Interviewer: An arginine on a helix of the target hydrogen-bonds to both backbone and side chain along a nanobody's CDR3 loop. That target is the intracellular sulfur oxidation protein DsrF from Oceanospirillales.

Target: MASLCILSSHTPYGSTLVRDGIETLLVAASYDLDTALVALGPGILQLLKEQAPDALPGKNTSSMLMALELYGVESVYVCQEDLHEYGLTCEDLLIETKAIARSELAGLLSSFDHVLNF

Starting nanobody: QVQLVESGGGLAKPGGSLRLSCVATGTSVRFARGGWYRQAPGKDRELVAEIIRKRPPKYADSVKGRFTISRDDAKNAVYLQMSDLKSEDTAVYYCNIIEVDPFSPDYEPYDYWGQGTRVTVSS

A model of the two together, with the target as the first chain:
Amino acid sequence: MASLCILSSHTPYGSTLVRDGIETLLVAASYDLDTALVALGPGILQLLKEQAPDALPGKNTSSMLMALELYGVESVYVCQEDLHEYGLTCEDLLIETKAIARSELAGLLSSFDHVLNF
Amino acid sequence: QVQLVESGGGLAKPGGSLRLSCVATGTSVRFARGGWYRQAPGKDRELVAEIIRKRPPKYADSVKGRFTISRDDAKNAVYLQMSDLKSEDTAVYYCNIIEVDPFSPDYEPYDYWGQGTRVTVSS
């Protein structure tokens, strides 16, 4: 089974990059590719509980993340160091994630057939 | 229009079995959360089981090991196999389908419910 990772490293505010990445991920999952999301830097903000929906493209971020679960996106990873820099833990996030050390990112990304940056 | 048609309820003796079926039309169960809830007289509606593709099914503690949720994407259906039935399983059972259109501008979630099918367990 082919595998795809979407690397999401941009803020959800002020652009459509986060949304474009999620839509690409969901299309891949709908064709039964093994799929994962890796959130880095400001990209982790898309996963926060109680987000201010008026500040994001589209008004229902929680429904977007629900689609990840329903379409069978198998893993959502967050960079542990970036999460800490925002003063957050995985329990602050809207969905269950796997924290990964920055030092492990290259190994994780290389395990996928394809990685797309957003 | 989305319709959920439930069947398979009825009267059973303790220790018996029933199989509930929920056939959906007007939507697909493949990318949806399928679920069964139940409501006993005087009680709040509670989750019994839910299933999402590529995830292990989730069960209420009170039914774990006795009930099995499954789905059939070709028949567009969600099932609840109930075994080792007990009097406390007596309730109206409701099928629930939750979906999100990932390509709509707002990812609006849709929450559909069946009419309910009654299960009575008595000696």

How should I read the swaps?

Designer: Every structure and binding effect here is a computed estimate that awaits experimental confirmation. Swapped residues are the binder's, and the partners they touch are the target's. Numbering is sequential along each chain, with no antibody scheme.

Interviewer: Take R30H with F31V. In CDR1, R30 forms a salt bridge with D32, and F31 rests against S30 and Y71.

Designer: Computed binding goes down. No reliable pose emerges, so a lost charge pair and reduced aromatic packing are only possible reasons.

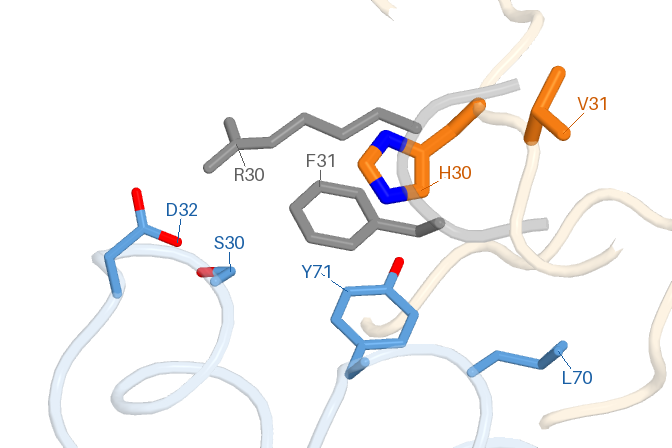
R30H and F31V are overlaid on the earlier pose near target S30, D32 and Y71, with old side chains gray, new ones orange and target residues blue. Dashes in these pictures mark polar contacts in a single prediction; the discussion ignores those that don't recur across predictions.

Interviewer: What about F31Y, I52F and K54W? In CDR2, I52 touches E69 and L70, while K54 meets G72 and pairs with E74.

Designer: The calculation disfavors this mutant and leaves its placement uncertain. The bulkier rings may crowd the interface.

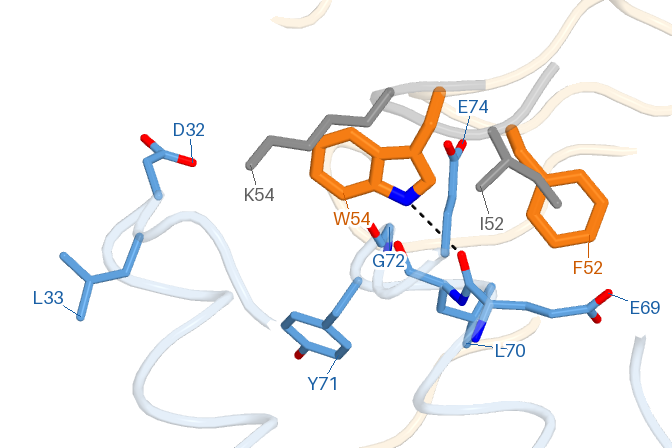
K54W and I52F are shown near target E69, L70 and E74.

Interviewer: And R30L, R33V and D106K? R30 pairs with D32, R33 grazes L70, and D106 in CDR3 brushes R19, N60 and S63.

Designer: Computed binding goes down sharply. Losing the D32 salt bridge may contribute, but there is no dependable structure to consult.

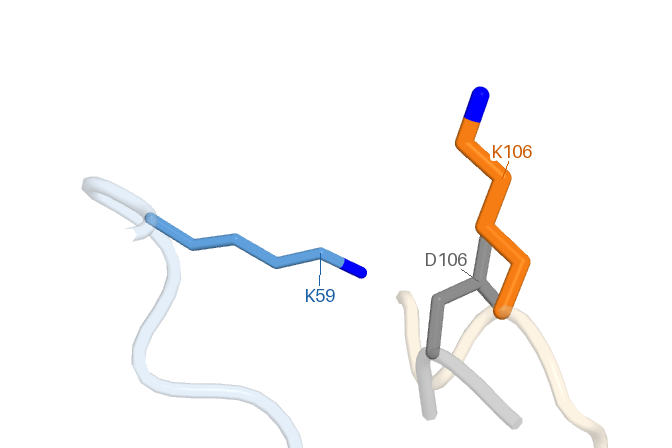
D106K is shown with target K59.

Interviewer: Suppose F31V comes with V100A. V100 sits against M66, A67 and L70.

Designer: That is predicted to be deleterious. The binder shifts, V31 has no stable partner, A100 meets Y71, and CDR3 loses hydrogen bonds to R19. The larger originals probably help hold the binder in register.

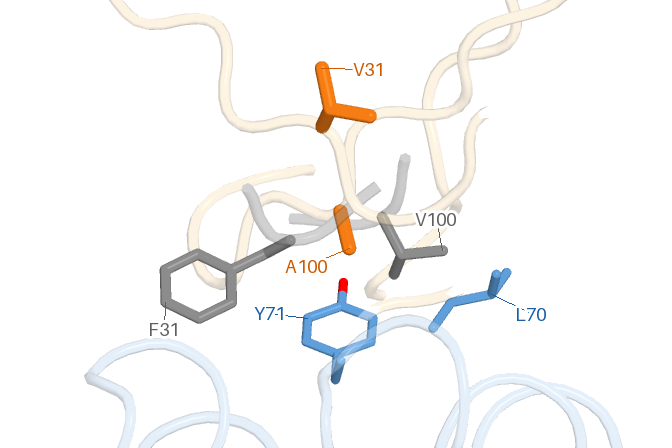
V100A and F31V appear near target L70 and Y71, with the old binder overlaid on the new pose.

Interviewer: How about F31I, R53F and P105T? R53 pairs with D32, lies against Y71 and hydrogen-bonds to its backbone. The P105 backbone bonds to R19.

Designer: The calculation strongly disfavors it, so the start remains the running best. The pose is unresolved, though phenylalanine cannot supply arginine's polar bonds, which may matter.

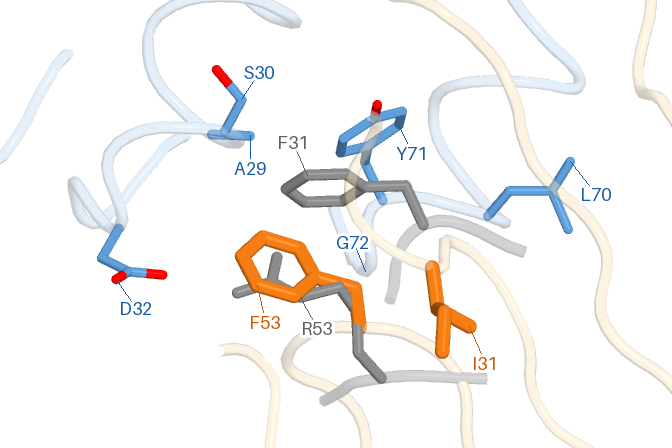
R53F and F31I are shown near target S30, D32 and Y71.

Interviewer: Consider P102I and F103R in CDR3. P102 touches Y71, and F103 touches V27.

Designer: Computed binding goes up, making this the running best. I102 reaches L26 as well as Y71, while R103 has no settled partner and binder Y107 loses its hydrogen bond to R19. Isoleucine plausibly fills a nonpolar patch better, but neither swap is isolated.

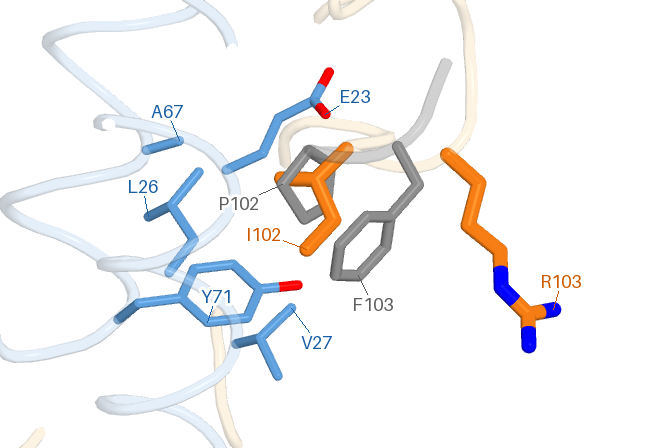
P102I and F103R are shown near target L26, V27 and Y71.

Interviewer: What of E99R, I102P and Y107F? E99 grazes L70, I102 covers L26 and Y71, and Y107 contacts S63 and M64.

Designer: Together they are predicted to be neutral and are not kept. P102 touches both L26 and Y71, and F107 adds R19, I22 and L26. Binder V100 trades M66 packing for a backbone bond to Y71. Gains and losses may cancel.

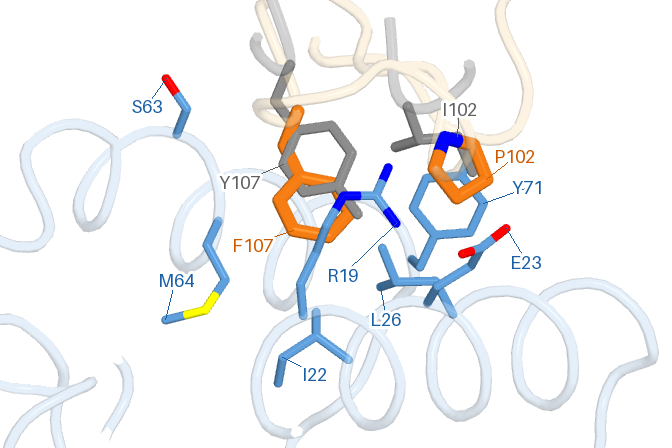
Y107F and I102P are shown near target R19, I22, L26 and Y71.

Interviewer: Then R33Y, I102V and E108D? In the running best, R33 pairs with E69, I102 meets L26 and Y71, and E108 has no regular partner.

Designer: This is predicted to be strongly deleterious, with no trustworthy pose. Removing a salt bridge and shortening the isoleucine could both contribute.

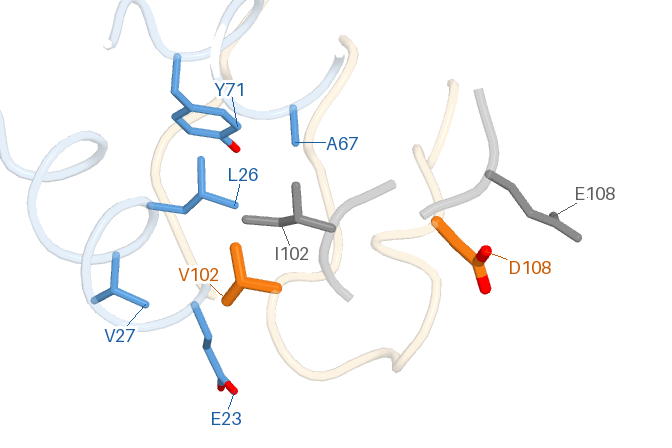
I102V and E108D are shown with target L26, V27 and Y71.

Interviewer: And E99V, Y107F and E108D? Of these, only Y107 makes substantial contact, with S63 and M64.

Designer: The calculation favors it, and all three carry forward. F107 now also meets R19, I22, E23 and L26, and the binder's I102 backbone bonds to R19. Without its hydroxyl, the ring may settle more easily against this partly nonpolar surface. Still, Y107F also appears in a neutral mutant, so it cannot take sole credit.

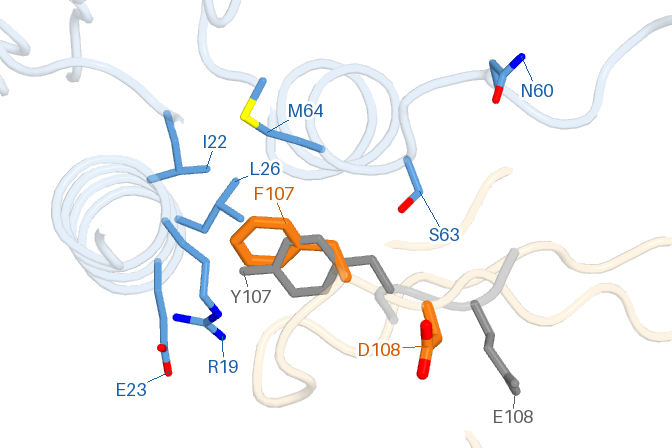
Y107F and E108D are shown with target R19, I22, L26 and M64.

Interviewer: What happens with V99I, D106K and P109R? V99 skims L70, D106 skims S63, and P109 lightly meets S63 and M66.

Designer: Computed binding holds about level, and the running best stays. R109 and binder I98 both gain contact with M66, apparently without net benefit.

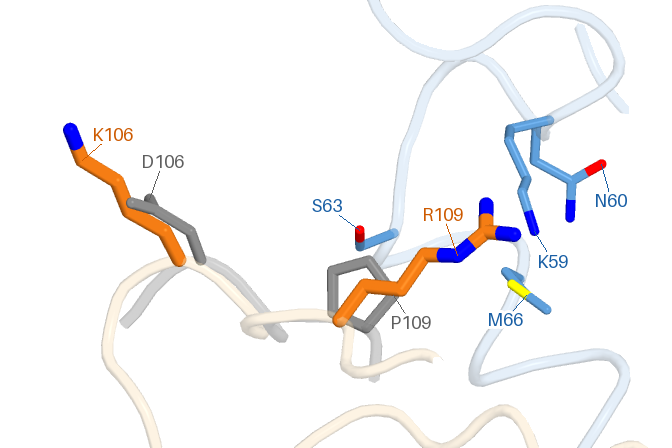
P109R and D106K are shown near target S63 and M66.

Interviewer: Take F31H, R55G and P109I. F31 lies on S30 and Y71, R55 now pairs with E69, and P109 brushes S63 and M66.

Designer: The calculation is about indifferent, so none is kept. H31 preserves the ring's contacts, G55 loses E69, and I109 sits against S63 and M66. Added packing may offset the lost salt bridge.

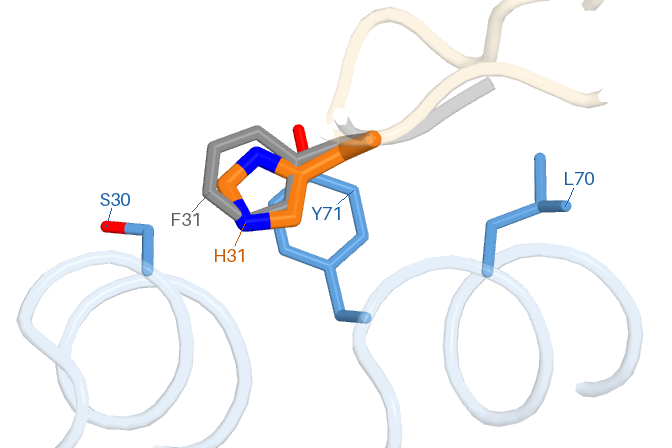
F31H is shown near target S30, L70 and Y71.

Interviewer: How do F31Y, I102F and F107H fare? F31 and I102 flank Y71, and F107 spans R19, I22, E23, L26, S63 and M64.

Designer: Computed binding goes down a long way. Y31 adds a hydrogen bond to the S30 backbone and F102 reaches V27, but H107 loses R19, I22, E23 and L26. Binder S104 also lets go of R19. Histidine may be too polar here, or F102 may displace the loop.

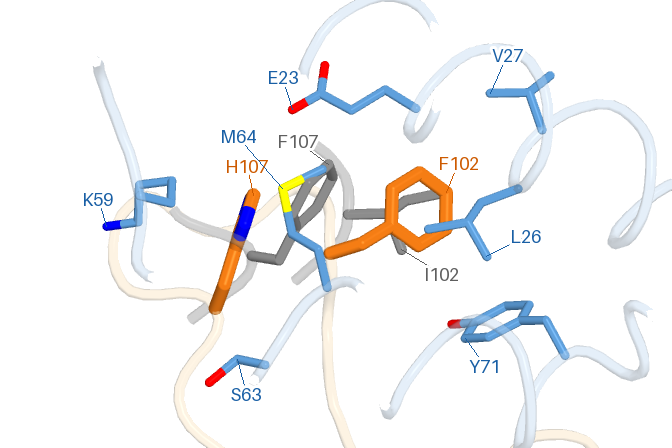
F107H and I102F are shown near target L26, V27, K59 and M64.

Interviewer: And P57A with D106K? P57 in CDR2 has no lasting target contact, and D106 only grazes S63.

Designer: The pair is predicted to be neutral and is left behind. Contacts hardly change, as fits peripheral positions.

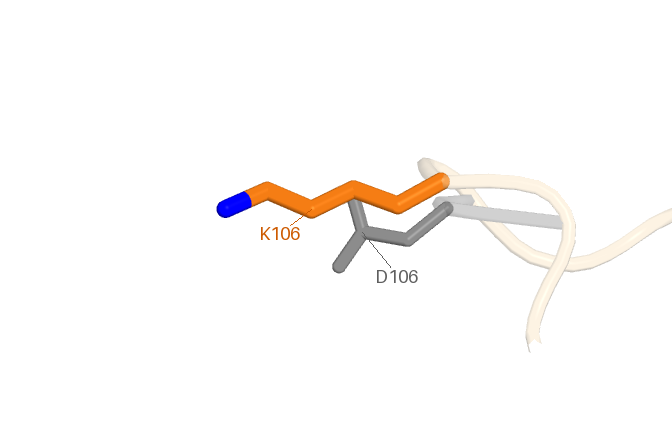
D106K is shown with no target residue close enough to draw.

Interviewer: What about I102G and P109T? I102 touches L26 and Y71 and bonds through its backbone to R19. P109 skims S63 and M66.

Designer: This mutant is disfavored by the calculation. T109 hydrogen-bonds to S63, but G102 makes only glancing contact, and binder positions 102, 104 and 105 lose their backbone bonds to R19. Glycine probably removes packing and loosens the loop.

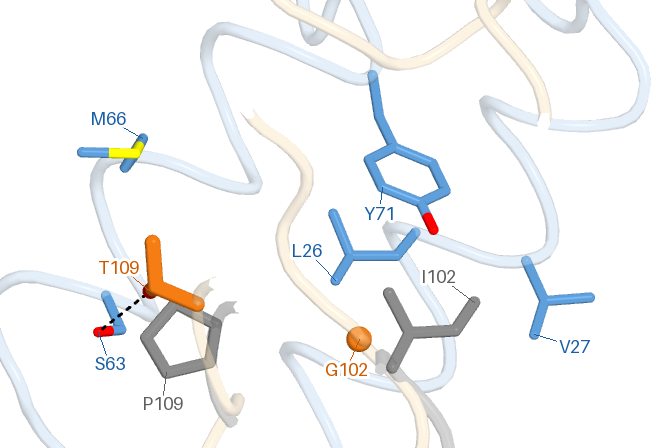
I102G and P109T are shown near target L26, S63 and Y71.

Interviewer: Consider K54N, P105R and P109R. K54 now just brushes E74, the P105 backbone bonds to R19, and P109 grazes S63 and M66.

Designer: These are predicted to be beneficial and join the running best. R105 keeps the backbone bond, and R109 and binder I98 settle against M66, although binder R53 loses its Y71 hydrogen bond and F107 leaves L26. The same M66 contacts arise in a neutral mutant, so contacts alone don't explain the gain.

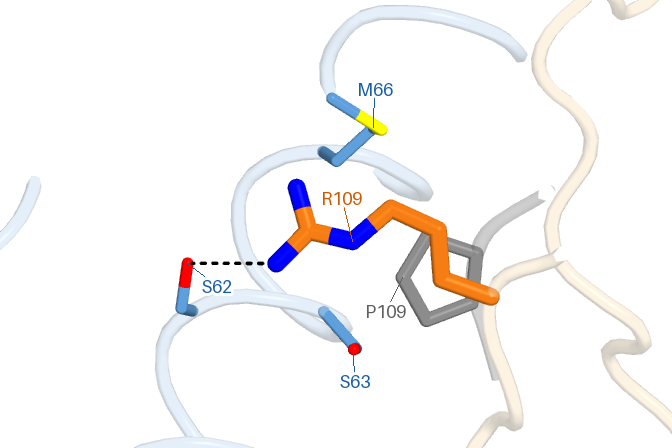
P109R is shown near target S62, S63 and M66.

Interviewer: And R30H with R103K? R30 pairs with D32, while R103 now pairs with E23 and bonds through its backbone to R19.

Designer: Computed binding goes down steeply, and no pose is convincing. Histidine is mostly uncharged and lysine lacks arginine's forked tip, so either salt bridge could suffer.

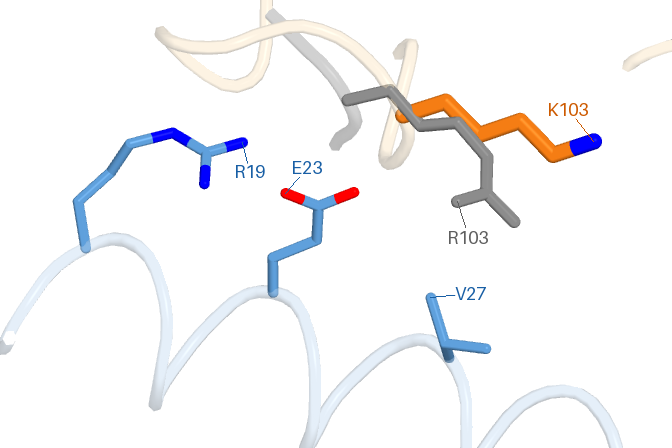
R103K is overlaid on the earlier pose near target R19, E23 and V27.

Interviewer: Which design comes out best overall?

Designer: The one carrying K54N, E99V, P102I, F103R, P105R, Y107F, E108D and P109R. Its computed binding is far above the start's, with moderate confidence in the modelled interface.

Final nanobody: QVQLVESGGGLAKPGGSLRLSCVATGTSVRFARGGWYRQAPGKDRELVAEIIRNRPPKYADSVKGRFTISRDDAKNAVYLQMSDLKSEDTAVYYCNIIVVDIRSRDFDRYDYWGQGTRVTVSS

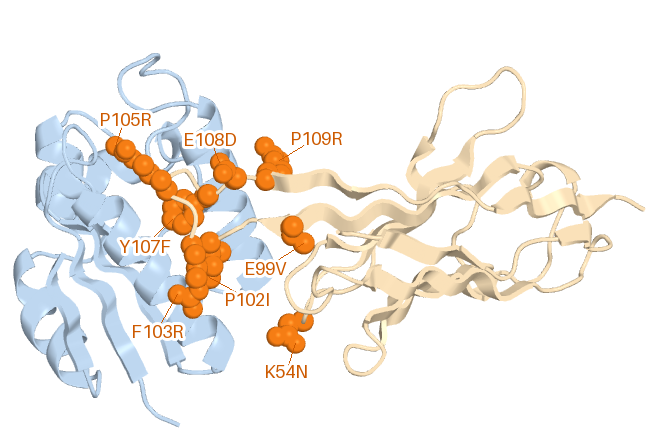
The final complex has the target in pale blue and the binder in pale orange, with side chains that differ from the start as orange spheres.

Interviewer: So what does this target want from a binder?

Designer: The predictions favor a CDR3 whose backbone at 102 to 105 hydrogen-bonds to target R19, flanked by nonpolar side chains. That means valine at 100 against M66 and A67, isoleucine at 102 against L26, V27 and Y71, and phenylalanine at 107 against R19, I22 and M64. Binder I98 and R109 cover M66, I52 meets E69 and L70, and a ring at 31 covers S30 and Y71.

Around that core, they favor arginines facing target acids: 30 and 53 with D32, 103 with E23, and, more dispensably, 55 with E69. Binder positions 57 and 106 look tolerant. The predictions disfavor mutants that replace R30, remove the ring at 31, put bulky aromatics at 52 to 54, cut 100 to alanine or 102 to glycine, or put histidine at 107. Those swaps all come in combinations, so each individual preference remains an inference.